# Substitutions in an antibody against a DUF1798 protein

The starting design is an antibody Fv that sits against helices and a neighbouring loop of its target, a DUF1798 domain-containing protein from Bacillaceae. All structures and binding effects here are computed predictions, not measurements.

Target: MELITSSKELLTLLEECMERFNKHEVKPEKTEEYFFNQVKPSFERATTSIQIWKPLANDWIIKNKPKYIHVTQLDSTIEHIEQVVLQSFYRDINRQRFYNLHHSVEYVVESILDEMESED

Starting design: VH: EVQLVESGGGLVQPGGSLRLSCAASGFTFSFPELNWVRQAPGKGLEWVSWINPFGDITYYADSVKGRFTISRDNAKNSLSLQMNSLRDEDTAVYYCARDFKKRQRGGMDVWGQGTTVTVSS VL: DIQMTQSPSSVSASVGDRVTITCRASQGISKYLAWYQQKPGKAPKFLIYAASKLYSGVPSRFSGSGSGTDFTLTISSLQPEDFATYYCLQTYSEADTFGGGTKVEIK

H: and L: mark the binder's heavy and light chains, and unprefixed residues are the target's. Numbering is sequential along each chain.

H:E33, H:P53, H:F54 and H:K102 gather around Y107, while H:F31 rests on H103. At the target loop, H:W50 meets Y68, H:I57 and H:Y59 meet H70, and L:D96 pairs with K67.

1. Do H:D99→R and H:K102→L make the binder stickier? No, it is predicted to be less sticky, so the starting design stays. H:D99 has no stable contact, but H:K102 lies against Y68 and Y107 and hydrogen-bonds to S111. The new design cannot be placed reliably, perhaps partly because leucine's side chain cannot make that bond.

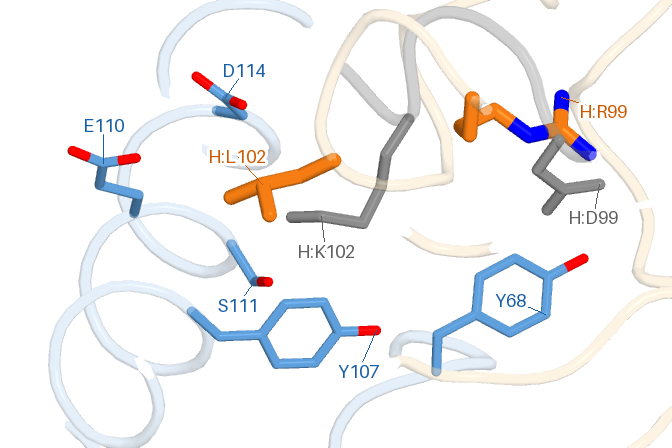
H:K102→L and H:D99→R near Y68, Y107 and S111, with old side chains gray, new ones orange and target residues blue. Here and below, any dashes link polar atoms that lie close in one sampled model; a bond that most other predictions lack is treated as absent in the text.

2. Is the design with H:I57→V and H:Y59→I better, worse or the same at binding? Predicted to be worse than the start, it is dropped. H:I57 touches I69, H70 and Q73, and H:Y59 hydrogen-bonds to H70 and the K67 backbone. The new contacts are uncertain, but valine's shorter reach and the missing tyrosine hydroxyl could both matter.

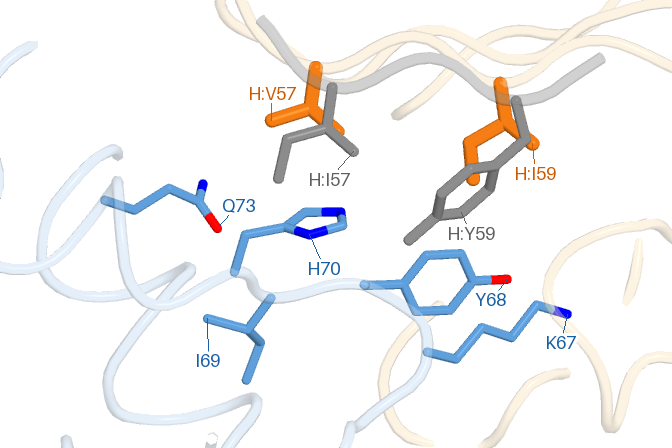
H:I57→V and H:Y59→I beside K67, I69, H70 and Q73.

3. Are H:E33→F and L:D96→Q likely to hurt the interaction? Yes, they are predicted to hurt it, and the start stands. H:E33 hydrogen-bonds to Y107, and L:D96 forms a salt bridge with K67. No dependable pose emerges, plausibly because both partners favor an acidic side chain.

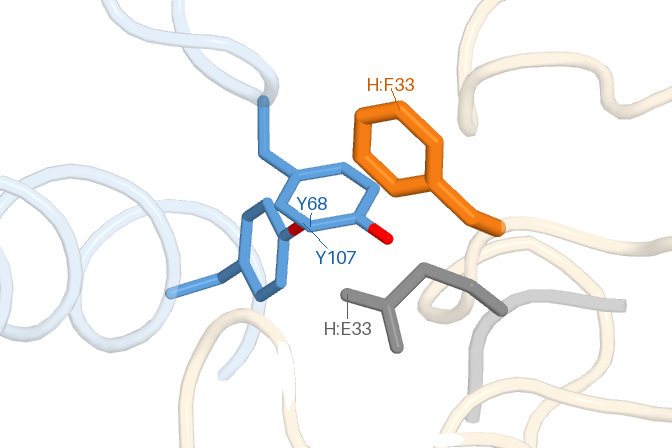
H:E33→F with Y68 and Y107.

4. With H:D99→L and H:Q104→R, does the binder become less sticky? No, it is predicted to be stickier and becomes the best design so far. Neither old residue has a stable contact, nor does the leucine, and the arginine sits near the similarly charged K67, so direct contacts do not explain the gain. A shift in pose may: H:S30 now hydrogen-bonds to N100, H:F31 reaches Y99, and H:F54 trades H103 for V108, although H:I57 leaves Q73 and H:K102 leaves Y68.

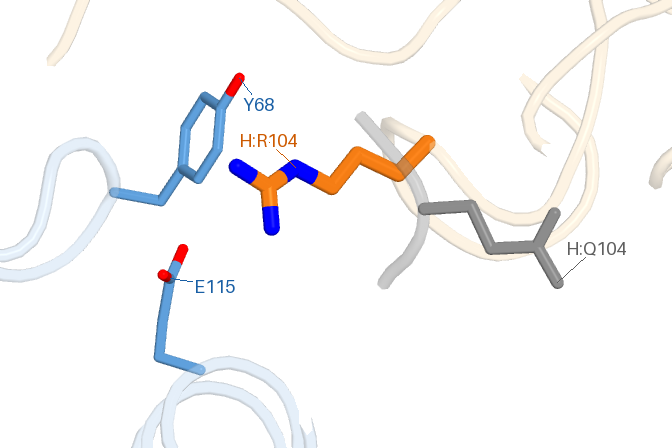
H:Q104→R with Y68 and E115.

5. What is the verdict on H:F31→P with L:Y92→K: tighter, looser or the same? Predicted binding is far looser, so neither is kept. H:F31 rests on Y99 and H103, and its backbone hydrogen-bonds to H103, while L:Y92 has no lasting contact. The new pose is unresolved, but proline removes the aromatic ring and may distort that backbone.

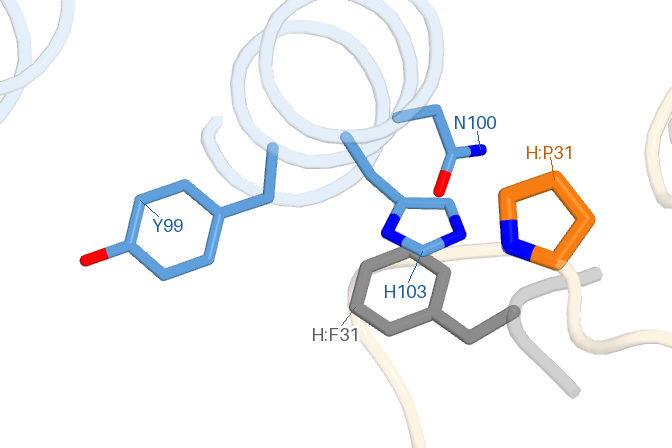
H:F31→P near Y99, N100 and H103.

6. Would you expect H:F31→I and L:K31→R to destabilise the complex? Yes, the modelled complex is greatly destabilised, and both are discarded. L:K31 has no stable contact, and neither replacement can be placed with confidence. Isoleucine is hydrophobic, but may be a poor substitute for a flat ring against Y99 and H103.

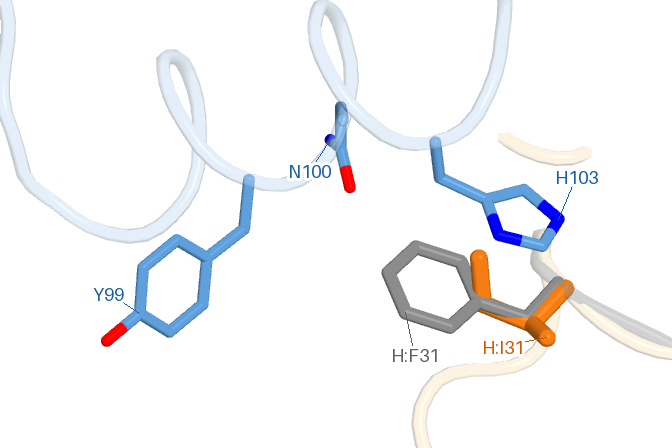
H:F31→I laid onto the earlier design's pose, near Y99, N100 and H103.

7. Do H:E33→L and H:I57→S make the binder stickier? No, it is predicted to be far less sticky, and the pair is dropped. No clear arrangement emerges. Leucine cannot keep glutamate's hydrogen bond to Y107, and small, polar serine probably gives up isoleucine's packing against Y68, I69 and H70.

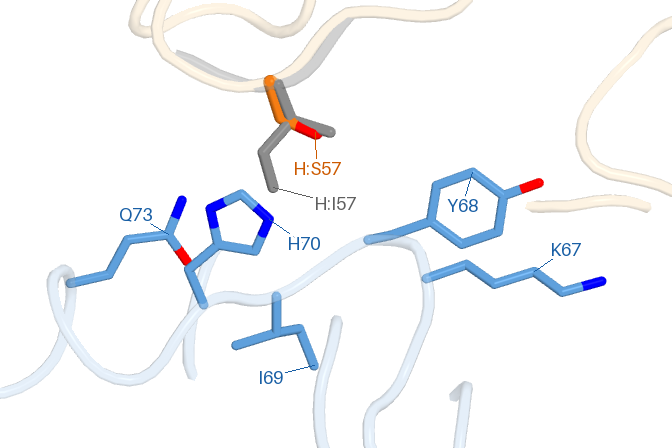
H:I57→S laid onto the earlier design's pose, beside Y68, I69 and H70.

8. Is the design with H:I57→Y and L:S30→Y better than, worse than or the same as the best design so far? Its predicted binding is far worse, so it is set aside. L:S30 has no lasting contact, and where the tyrosines settle is uncertain. A bulky ring may not fit where H:I57 nestles against Y68, I69 and H70.

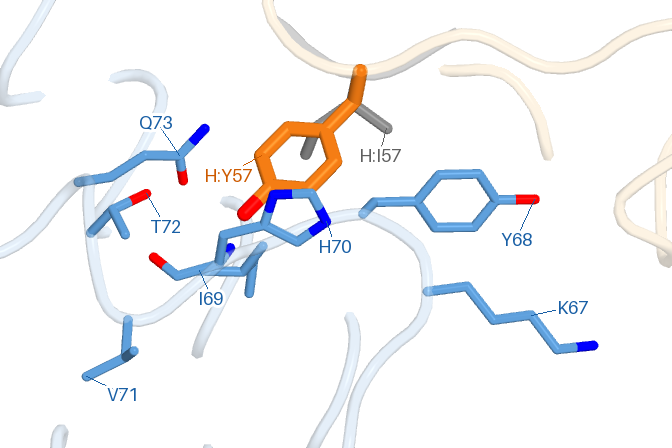
H:I57→Y laid onto the earlier design's pose, along K67 to Q73.

9. Are H:N52→D and H:Y59→V likely to hurt the interaction? Yes, the predicted harm is large, and neither is kept. H:N52 only grazes Q73 and Y107, whereas H:Y59 lies against K67 and Y68 and hydrogen-bonds to the K67 backbone. The new pose is unreliable, but valine is probably too short for that role, and aspartate's charge may also be unwelcome.

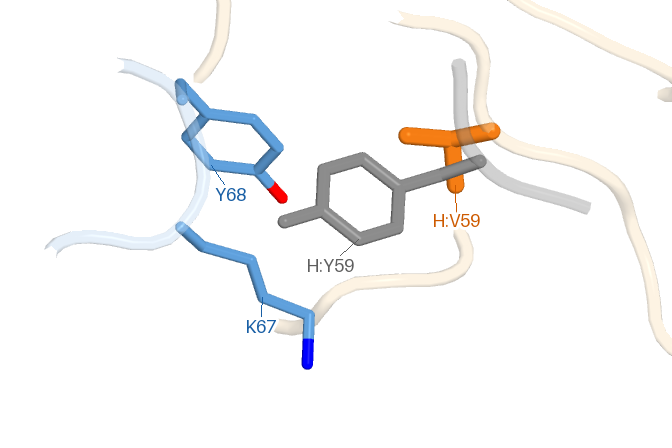
H:Y59→V with K67 and Y68.

10. With H:N52→W and L:K31→R, does the binder become less sticky? Yes, far less in the prediction, so both are dropped. L:K31 has no regular partner, and the new design has no settled position. H:N52 merely brushes Q73 and Y107, yet the space there may be too small for tryptophan.

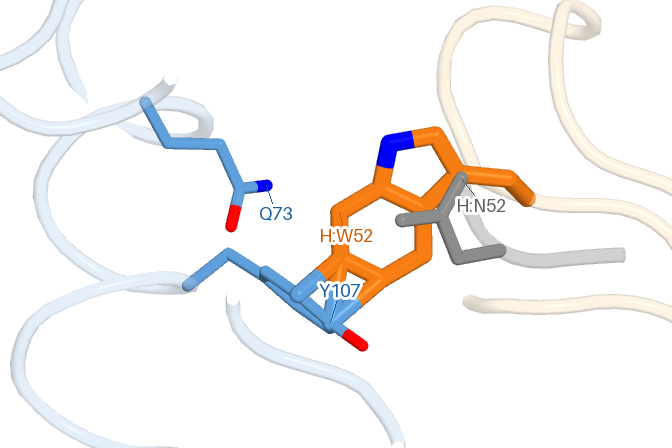
H:N52→W with Q73 and Y107.

11. Is binding tighter, looser or the same with H:I57→V and H:K102→E? It is computed to be far looser, and design 4 stays. H:K102 lies on Y107 and forms salt bridges with E110 and D114, which would likely repel glutamate. Valine may also thin the packing against Y68, I69 and H70, though no trustworthy pose confirms either idea.

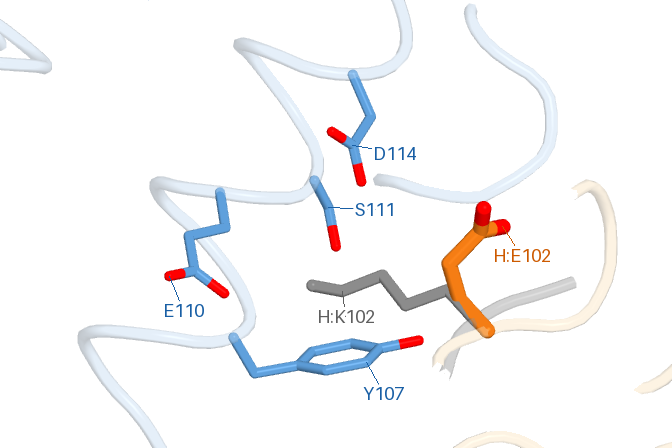
H:K102→E laid onto the earlier design's pose, near Y107, E110 and D114.

12. Would you expect H:W50→Q and H:F54→W to destabilise the complex? Yes, predicted stability falls sharply, so neither is retained. H:W50 presses on Y68, and H:F54 on S104, Y107 and V108. Their replacements cannot be located reliably. Glutamine removes a broad aromatic surface, while tryptophan may crowd the helix.

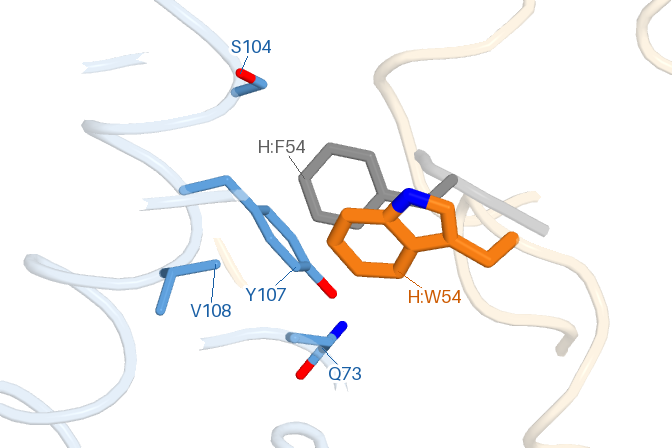
H:F54→W near S104, Y107 and V108.

13. Do H:F31→Q and L:E94→L make the binder stickier? No, it is predicted to be much less sticky, and both are discarded. The pose is left in doubt. Glutamine lacks the ring that meets Y99 and H103, and leucine removes a possibly helpful negative charge where L:E94 touches K67.

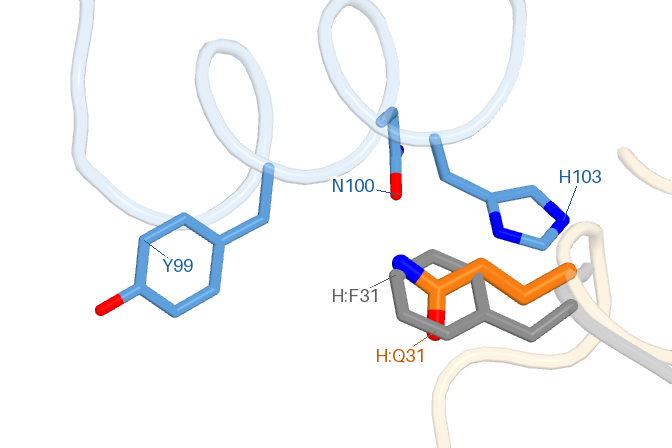
H:F31→Q near Y99, N100 and H103.

14. Is the design with H:E33→D and H:R103→G better, worse or the same at binding? It is predicted to be far better and becomes the best design so far. Aspartate keeps glutamate's hydrogen bond and packing with Y107. H:R103 leans on Y68, whereas glycine only skims Y68, D114 and E115. Elsewhere, H:L99 gains Y68, H:I57 regains Q73 and H:Y59 hydrogen-bonds to H70, while those last two leave Y68 and H:F54 leaves V108. A shorter acid and a more flexible loop may let the binder seat better, but neither substitution can be credited alone.

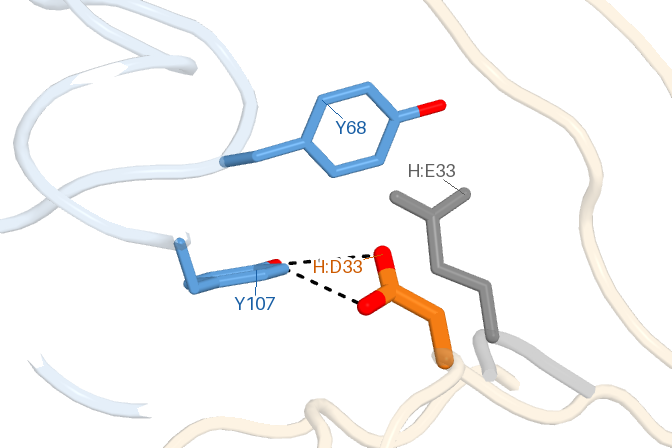
H:E33→D with Y68 and Y107.

15. Are H:F31→Y and H:W50→D likely to hurt the interaction? Yes, they are predicted to hurt it badly and are not kept. Tyrosine still rests on H103 but loses the backbone hydrogen bond and the Y99 contact. Aspartate hardly reaches Y68, which tryptophan covers, and H:S30 loses its bond to N100. Lost aromatic packing at either site could explain the drop.

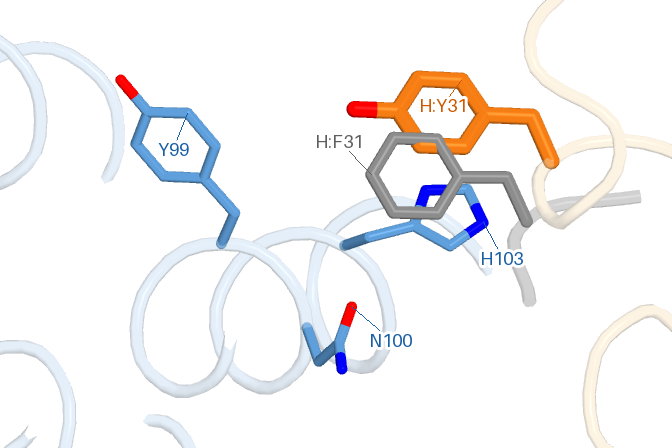
H:F31→Y near Y99, N100 and H103.

The best overall is design 14, carrying H:E33→D, H:D99→L, H:R103→G and H:Q104→R. It is predicted to bind far better than the start, with a confidently modelled interface.

Final design: VH: EVQLVESGGGLVQPGGSLRLSCAASGFTFSFPDLNWVRQAPGKGLEWVSWINPFGDITYYADSVKGRFTISRDNAKNSLSLQMNSLRDEDTAVYYCARLFKKGRRGGMDVWGQGTTVTVSS VL: DIQMTQSPSSVSASVGDRVTITCRASQGISKYLAWYQQKPGKAPKFLIYAASKLYSGVPSRFSGSGSGTDFTLTISSLQPEDFATYYCLQTYSEADTFGGGTKVEIK

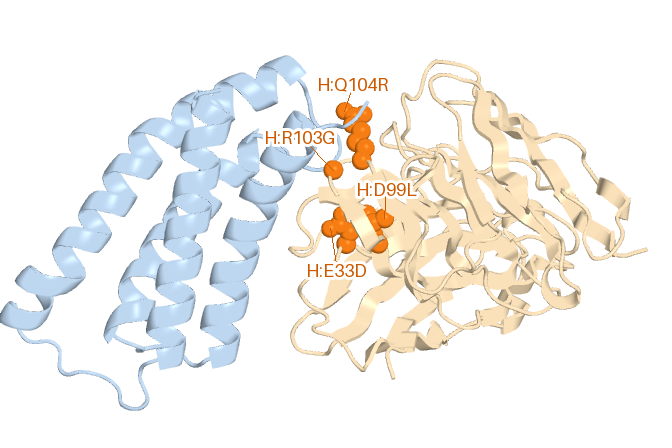
The whole final complex, with the target pale blue, the binder pale orange and side chains that differ from the start as orange spheres.

What does this target want? Substitutions come in pairs here, so preferences at single positions are inferences.

Along the helix, the predictions favor phenylalanine at H:31 against Y99 and H103, with H:S30 bonding to N100. They favor an acid at H:33 to hydrogen-bond to Y107, which H:P53, H:F54 and H:K101 also touch. Farther along, H:R104 forms a salt bridge with E115, next to the small H:G103.

At the loop, they favor hydrophobic H:W50 and H:L99 on Y68, isoleucine at H:57 against H70 and Q73, and tyrosine at H:59 bonding to H70 and the K67 backbone. K67 also takes a salt bridge from L:D96 and backbone hydrogen bonds from L:T91 and L:S93.

The predictions argue against replacing H:F31, resizing H:I57, enlarging H:N52 or H:F54, stripping the rings from H:W50 or H:Y59, or removing the acids at H:33 and L:96. They also disfavor giving up the positive charge of H:K102, although it is not among the final contacts.